The binder covered a helical surface of a bacterial TetR-family transcriptional regulator, where a patch of leucines lay among acidic and basic side chains. It was a nanobody of 126 residues, numbered here sequentially along the chain rather than by an antibody convention. All structures and effects on binding were computed, not measured.

Target sequence: MAGTRSEERDALRRTAILDAALECFLRFGYAKTSLDDIAKRANLSRPLLYLKFKNKEDIFAAVFESLFEARYPRVEQVLARPGAAGDKLLQVYEIILLEPWELMAGAPMASEFYTACERLLPEVEARHRRRWLKYTQAVLESRPLAEVFMLAVDGLQSDLPTTRVLRQRLELLVERFTG

Starting nanobody: QVQLVESGGGLVQAGDSLRLSCAASGRTSGIGAMAWFRQAPGKEREFVAAILFLLETTYYADSVRGRFTISKDNAKNTVNLRMNSLKSEDTAIYYCAASSSFTVRGIMDPDKVDYWGQGTQVTVSS

Modelled complex:
């Protein structure tokens, strides 16, 4: 009981910090966000925030990790089900690409959020891209095809399209790789 | 336009469990968070639980923490509220709420909610 209460309190504090940080990063940008801003929005003292996170980069990494780690179990469920490769691939990218894209639509600093991870956290970005490659390869059953597919997906995003346009592009790409 | 339809309300005894569901339909692609509120007779509508879709984080009112669990079923575009260890003070009309906001403050404040369901009655008898 006592250990369970302590674990619950720690989890609530972490959740509050990450949601507060996400709000700040998407509204004001990474560069303009301070740890004081995050602490205030999380309704936590500055010392309590520093007990959990060393710096703003730590918090940013944790937000980015949480964004995708929350989704990977659902991707794995898609991969485990029977079904056509095209349907699976589209569902995988619906979860890992289109959902975050739509949810961040309208946020003033959404594009900075995506580019900041690549610039500030290259090892985090590389780890998640390896995970995406593994998922893509599981459907396409070819590492060279999966690598080309992922590069093409990067291109689909480059002009910052609406989610509707991005979905249409992805559907066409999936058809060509699995049809 | 988003339509929210609650289901699963009813009459139960104290200590029982109940599961509420909220199905969202219409133009749901812009919904960033969903929540449950409740309104007891003679009281203001109060926050119960929320789920924020981007990080899939959950929040609970203190009065229900540990007893209620909010979850979402992405395949059915449905948010559920499992209510365990129900008490007579849980008796209320339960409302589903949705917001395009990506923040907890945008879903916990009833004045900032974008869409409301019609409500479902939960009555807990002793």
């Amino acid at each position: 009981m006592a250990g369970t209460r302590s674990e619950e309190r720690d989890a609530l504090r972490r959740t509050a910090i990450l949601d507060a940080a996400l709000e700040c990063f998407l509204r004001f940008g990474y560069a303009k966000t301070s740890l004081d801003d995050i602490a205030k929005r999380a309704n936590l003292s500055r010392p309590l925030l520093y007990l959990k996170f060393k710096n703003k980069e730590d918090i940013f990494a944790a937000v980015f990790e949480s964004l995708f780690e929350a989704r990977y179990p659902r991707v794995e469920q898609v991969l485990a089900r029977p079904g056509a490769a095209g349907d699976k691939l589209l569902q995988v990218y619906e979860i890992i690409l289109l959902e975050p894209w739509e949810l961040m639509a309208g946020a003033p600093m959404a594009s900075e959020f995506y580019t900041a991870c690549e610039r500030l956290l290259p090892e985090v970005e590389a780890r998640h891209r390896r995970r995406w490659l593994k998922y893509t390869q599981a459907v396409l059953e070819s590492r060279p095809l999966a690598e080309v597919f992922m590069l093409a997906v990067d291109g689909l995003q480059s002009d910052l399209p609406t989610t509707r346009v991005l979905r249409q592009r992805l559907e066409l790409l999936v058809e060509r790789f699995t049809g | 336009q988003v339509q929210l339809v609650e289901s699963g309300g009813g009459l139960v005894q104290a200590g029982d469990s109940l599961r509420l569901s909220c199905a969202a339909s219409g133009r749901t692609s812009g919904i960033g968070a969903m929540a449950w509120f409740r309104q007891a007779p003679g009281k203001e509508r109060e926050f119960v639980a929320a789920i924020l879709f981007l990080l899939e984080t959950t929040y609970y009112a203190d009065s229900v923490r540990g007893r209620f669990t909010i979850s979402k079923d992405n395949a059915k575009n449905t948010v559920n509220l499992r209510m365990n260890s129900l008490k007579s003070e849980d008796t209320a009309i339960y409302y589903c709420a949705a917001s395009s906001s990506f923040t907890v403050r945008g879903i916990m404040d009833p004045d900032k909610v974008d869409y409301w369901g019609q409500g479902t009655q939960v009555t807990v008898s002793s």

At the outset, CDR2 supplied most of the interface. Its Phe53, Leu54 and Leu55 lay against the target's leucines, while Leu52, Thr57 and Tyr59 gathered around target Asp19. CDR1 reached target Glu102, and CDR3 met target Glu23 and Leu26. Each variant carried one mutation and was compared with its template, the best design up to that point.

Binder phenylalanine 53, which touched target Leu103 and made a backbone hydrogen bond to target Arg71, was changed to valine. The variant was predicted to perform worse than the template and was dropped. Valine still reached Leu103, but the hydrogen bond was gone, perhaps because a β-branched residue shifted the backbone.

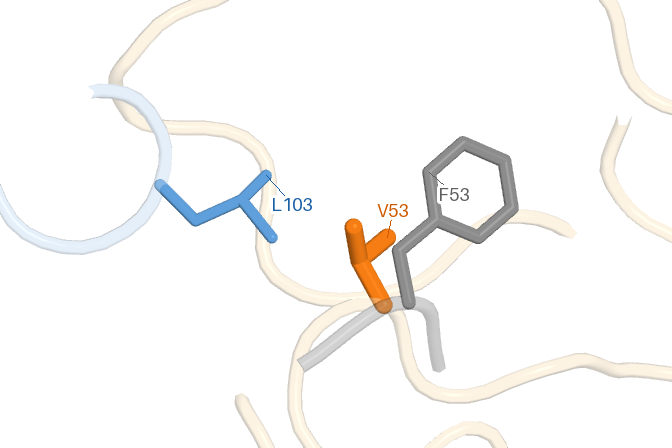
Phenylalanine 53 to valine beside target Leu103, with the old side chain gray, the new one orange and the target blue. Only one of the repeated predictions is pictured each time, with dashes for its possible hydrogen bonds; the text goes by what most predictions agree on, which may be fewer bonds.

Binder leucine 55, seated among target Leu18, Leu22, Ser66 and Leu67, was mutated to threonine. Modelled binding deteriorated sharply, and leucine stayed. The nanobody could no longer be placed reliably, so new contacts could not be read. A shorter, partly polar side chain probably filled this hydrophobic site poorly.

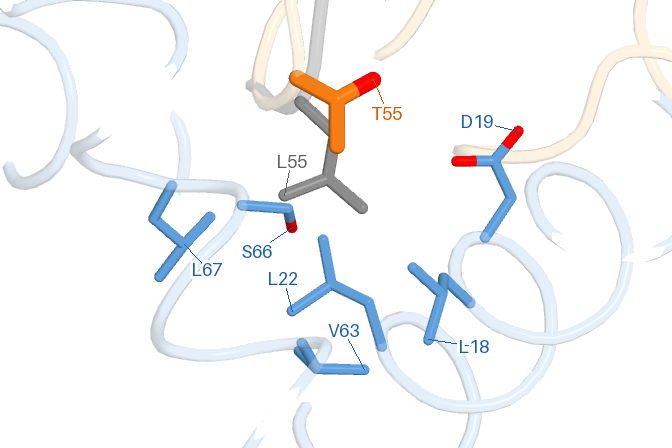
Leucine 55 to threonine, with target Leu18, Leu22, Ser66 and Leu67.

Binder threonine 57, which lay against target Thr15 and Asp19 and hydrogen-bonded to the latter, became serine. With this mutation, predicted binding improved, and the variant became the template. Serine kept the hydrogen bond without the packing, while binder Ser29 gained a hydrogen bond to target Glu102. The hydroxyl seemed to be the useful part, and threonine's methyl group may have crowded the site.

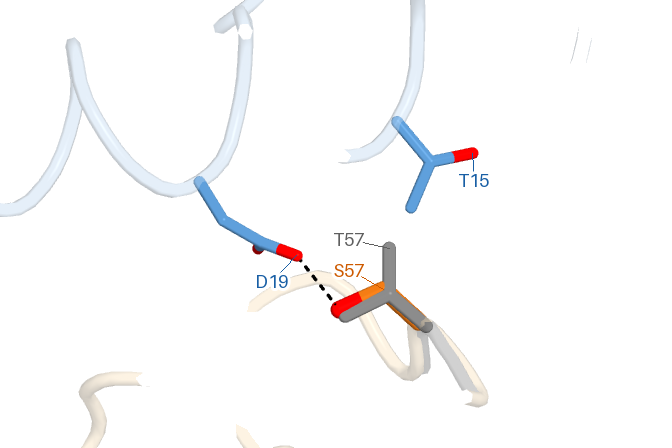
Threonine 57 to serine, with target Thr15 and Asp19.

Binder leucine 55, in its cluster of target leucines, was next changed to asparagine. The computed complex showed severely impaired binding, and the mutation was discarded. No dependable binding geometry emerged. Asparagine is close to leucine in size, which suggested that the cost lay in putting an amide among hydrocarbon side chains.

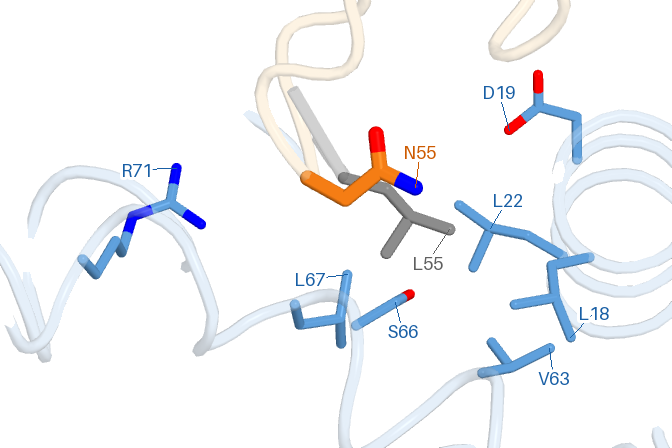
Leucine 55 to asparagine, with target Leu18, Leu22, Leu67 and Arg71.

Binder serine 57, hydrogen-bonded to target Asp19, was mutated to tyrosine. By the model's reckoning, this was a much weaker binder than the template, which kept its serine. The tyrosine reached target Thr15 and Leu18 and bonded to target Ser66, but no longer engaged Asp19. Binder Tyr59 also lost its hydrogen bond to that aspartate, and binder Leu52 its contact with it. The ring had apparently disrupted its neighbours, and new CDR3 contacts did not compensate.

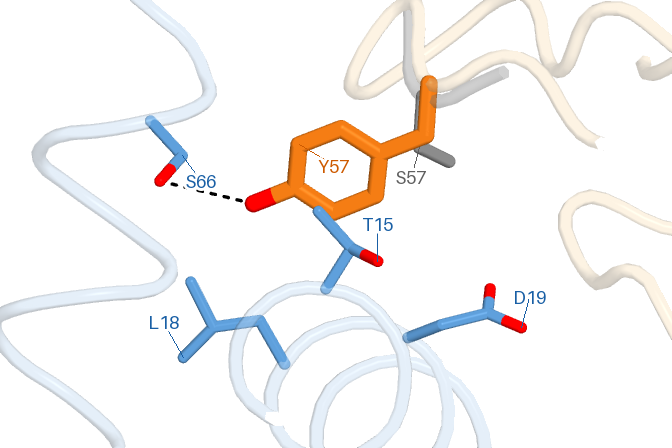
Serine 57 to tyrosine, with target Thr15, Leu18, Asp19 and Ser66.

Binder leucine 52, which rested against target Asp19, was changed to glycine. The model estimated that this diminished binding, so leucine was retained. Glycine made no lasting contact, and binder Ser29 lost its hold on target Glu102, although other contacts appeared. Removing the side chain may have loosened CDR2 as well as uncovering the aspartate.

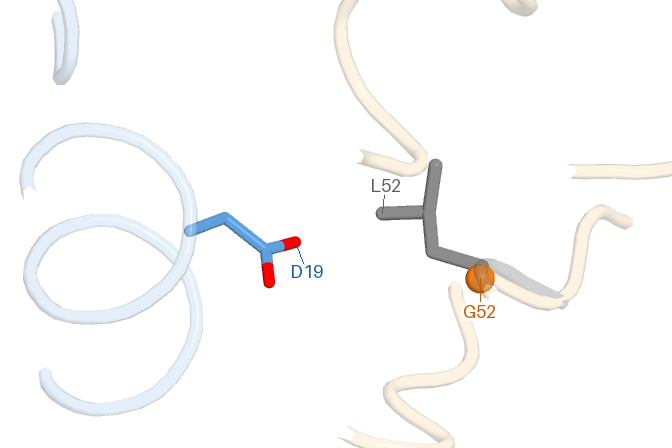
Leucine 52 to glycine, with target Asp19.

Mutating binder serine 57 to leucine replaced a hydrogen-bond partner of target Asp19. Against the target, the variant was predicted to perform far worse than the template, and it was set aside. Leucine touched target Thr15 and Asp19, but its side chain could form no hydrogen bond. As with tyrosine, the Asp19 bond of binder Tyr59 and the contact of binder Leu52 disappeared, pointing to a need for a small hydroxyl-bearing residue.

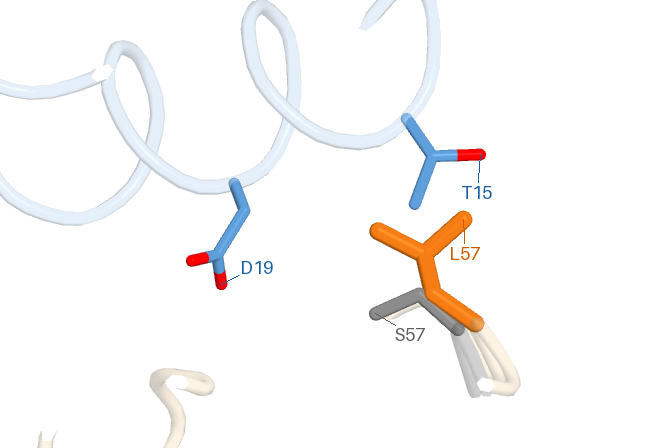
Serine 57 to leucine, with target Thr15 and Asp19.

Binder leucine 55, still in contact with target Leu18, Leu22, Ser66 and Leu67, was changed to tyrosine. Computed binding deteriorated greatly, and the template stood. Again the nanobody's position was too uncertain to interpret. With smaller, similar-sized and larger polar replacements all disfavoured, the site appeared to want an aliphatic side chain of about leucine's dimensions.

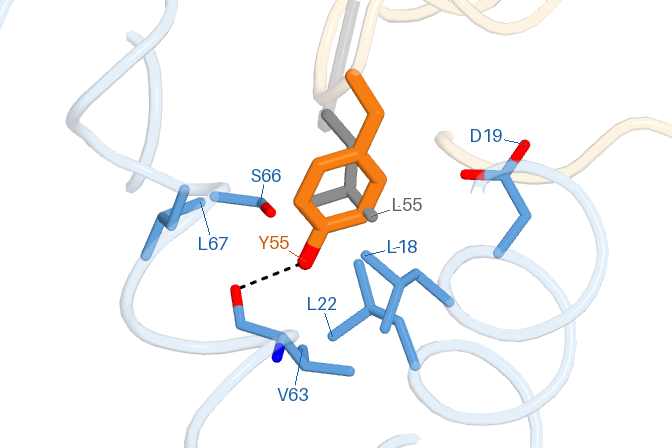
Leucine 55 to tyrosine, with target Leu18, Leu22, Val63 and Leu67.

Binder phenylalanine 53, with its ring on target Leu103 and its backbone bond to target Arg71, was mutated to tryptophan. With the larger ring, predicted binding weakened, and the mutation was not kept. Both interactions survived, although binder Ser29 lost its hydrogen bond to target Glu102. The indole may have fitted less comfortably, but the contacts offered no clear explanation.

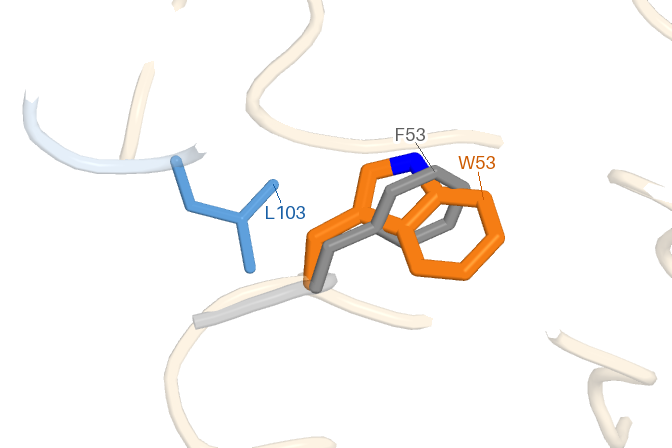
Phenylalanine 53 to tryptophan, with target Leu103.

The same phenylalanine 53, beside target Leu103 and Arg71, was then changed to leucine. The modelled complex showed essentially unchanged binding, and the template kept phenylalanine. Leucine preserved both interactions, and binder framework residues Lys72 and Asn74 engaged target Glu99 and Arg74, respectively. The Ser29 bond was lost here too, so its loss alone was unlikely to explain the tryptophan result. Aromaticity seemed dispensable, given a moderately sized hydrophobic residue that preserved the backbone bond.

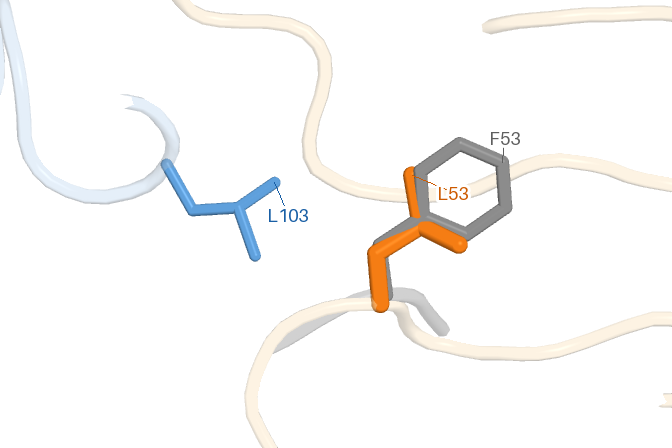
Phenylalanine 53 to leucine, with target Leu103.

Binder tyrosine 59, which lay across target Thr15 and Asp19 and hydrogen-bonded to the aspartate, became isoleucine. The model rated the variant a far weaker binder than the template, and tyrosine stayed. Isoleucine had no persistent contact with the target, presumably lacking both the reach and the hydroxyl. A new hydrogen bond from binder Arg105 to the backbone of target Lys40 did not make up the loss.

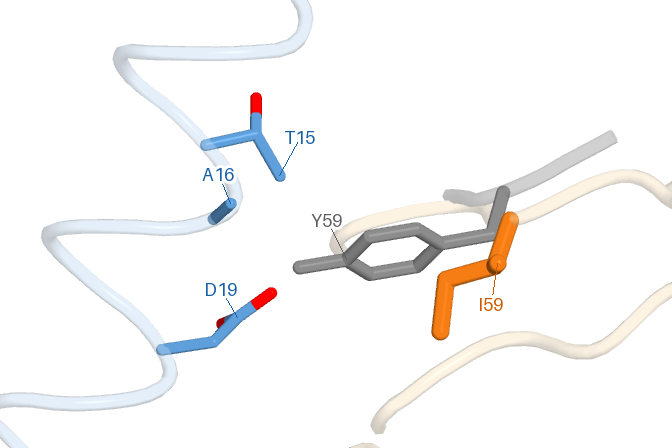
Tyrosine 59 to isoleucine, with target Thr15, Ala16 and Asp19.

In CDR1, glycine 32, which had no consistent contact with the target, was mutated to leucine. The model estimated that this boosted binding, and the variant, still carrying Ser57, became the template. The new side chain met target Leu103, already touched by binder Phe53 and Leu54. Enlarging this hydrophobic cluster apparently outweighed the contacts lost between binder Ser29 and target Glu102, and between binder Arg65 and target Leu12.

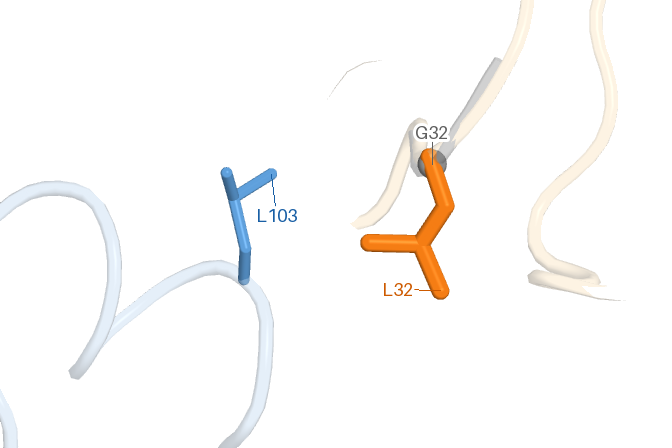
Glycine 32 to leucine, with target Leu103.

In CDR3, phenylalanine 102, then lying against target Glu23, Leu26 and Arg27, was changed to arginine. The variant was predicted to perform on par with the template and was not adopted. Arginine instead hydrogen-bonded to the backbone of target Leu103 and Ala105 and touched target Ala107. One set of interactions seemed to have been traded for another of similar worth.

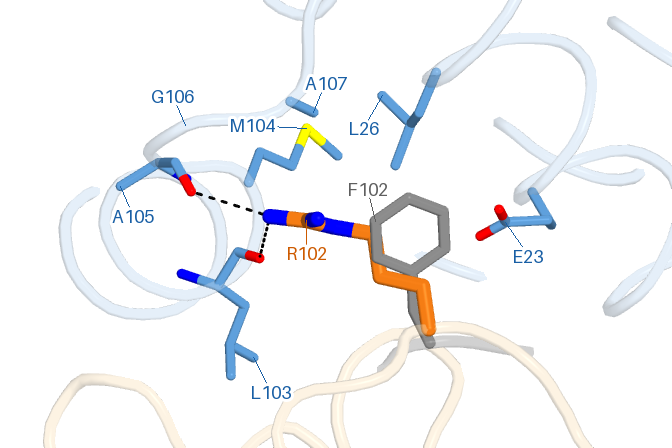
Phenylalanine 102 to arginine, with target Glu23, Leu26, Leu103, Ala105 and Ala107.

Methionine 108, a CDR3 residue with no regular partner on the target, was mutated to alanine. With this change, computed binding improved, and the variant became the template. Alanine had no such partner either, but binder Val104 now touched target Ala16, and binder Arg105 lay against target Arg41, their backbones hydrogen-bonded. The effect was probably indirect, with the smaller residue letting CDR3 settle differently against the target.

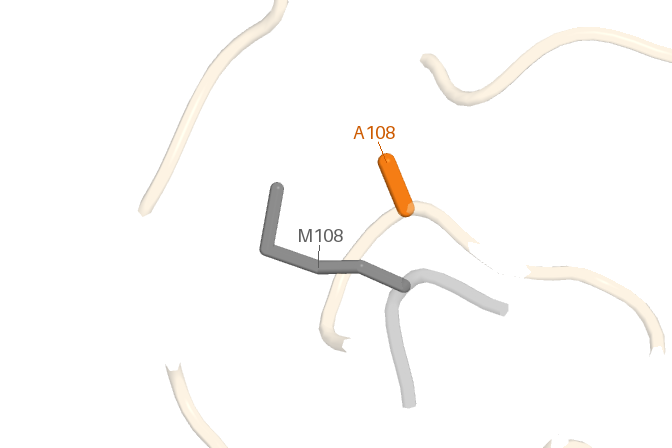
Methionine 108 to alanine, with no target residue near enough to be drawn.

Binder glutamate 56 was changed to leucine. The glutamate had touched target Ala70 and formed a salt bridge with target Arg74, while lying near the like charge of target Glu99. The predicted complex showed about the same binding, and glutamate was retained. Leucine kept the Ala70 contact, while binder Thr103 lost its packing against target Glu23. Giving up the salt bridge may have been offset by relief of the repulsion.

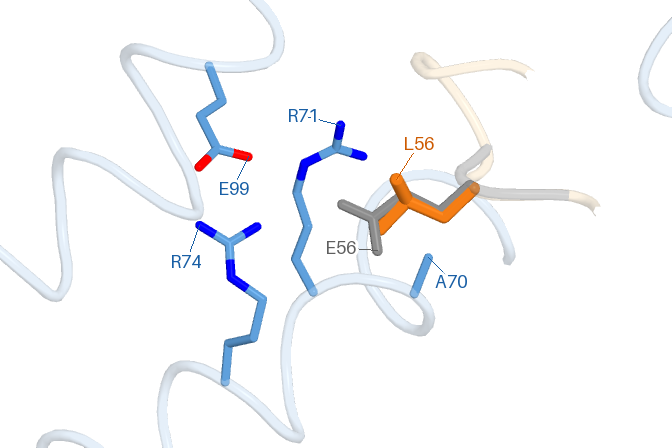
Glutamate 56 to leucine, with target Ala70, Arg71, Arg74 and Glu99.

The best design overall combined threonine 57 to serine, glycine 32 to leucine and methionine 108 to alanine. It was predicted to bind far better than the starting nanobody, and its interface was modelled with confidence.

Final nanobody: QVQLVESGGGLVQAGDSLRLSCAASGRTSGILAMAWFRQAPGKEREFVAAILFLLESTYYADSVRGRFTISKDNAKNTVNLRMNSLKSEDTAIYYCAASSSFTVRGIADPDKVDYWGQGTQVTVSS

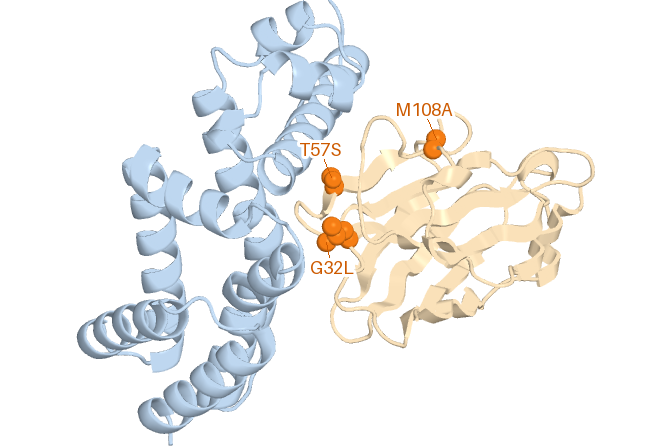
The whole final complex, with the target pale blue, the binder pale orange and the side chains that differ from the start as orange spheres.

On this target, the predictions favoured a binder that covered the leucine patch with hydrophobic side chains and met Asp19 with hydrogen bonds. The hydrophobic part rested on binder Leu55 among target Leu18, Leu22 and Leu67, with binder Leu32, the unvaried Leu54, and phenylalanine or leucine at 53 around target Leu103. Backbone bonds tied binder positions 53 and 54 to target Arg71. At target Asp19, the preferred arrangement was a small hydroxyl at binder position 57, tyrosine at 59 and leucine at 52. Alanine at binder position 108 was favoured over methionine, apparently through its effect on CDR3, while positions 56 and 102 each tolerated a very different side chain. The predictions argued against polar replacements at binder position 55, bulk at 57, valine or tryptophan at 53, glycine at 52, and giving up the tyrosine at 59.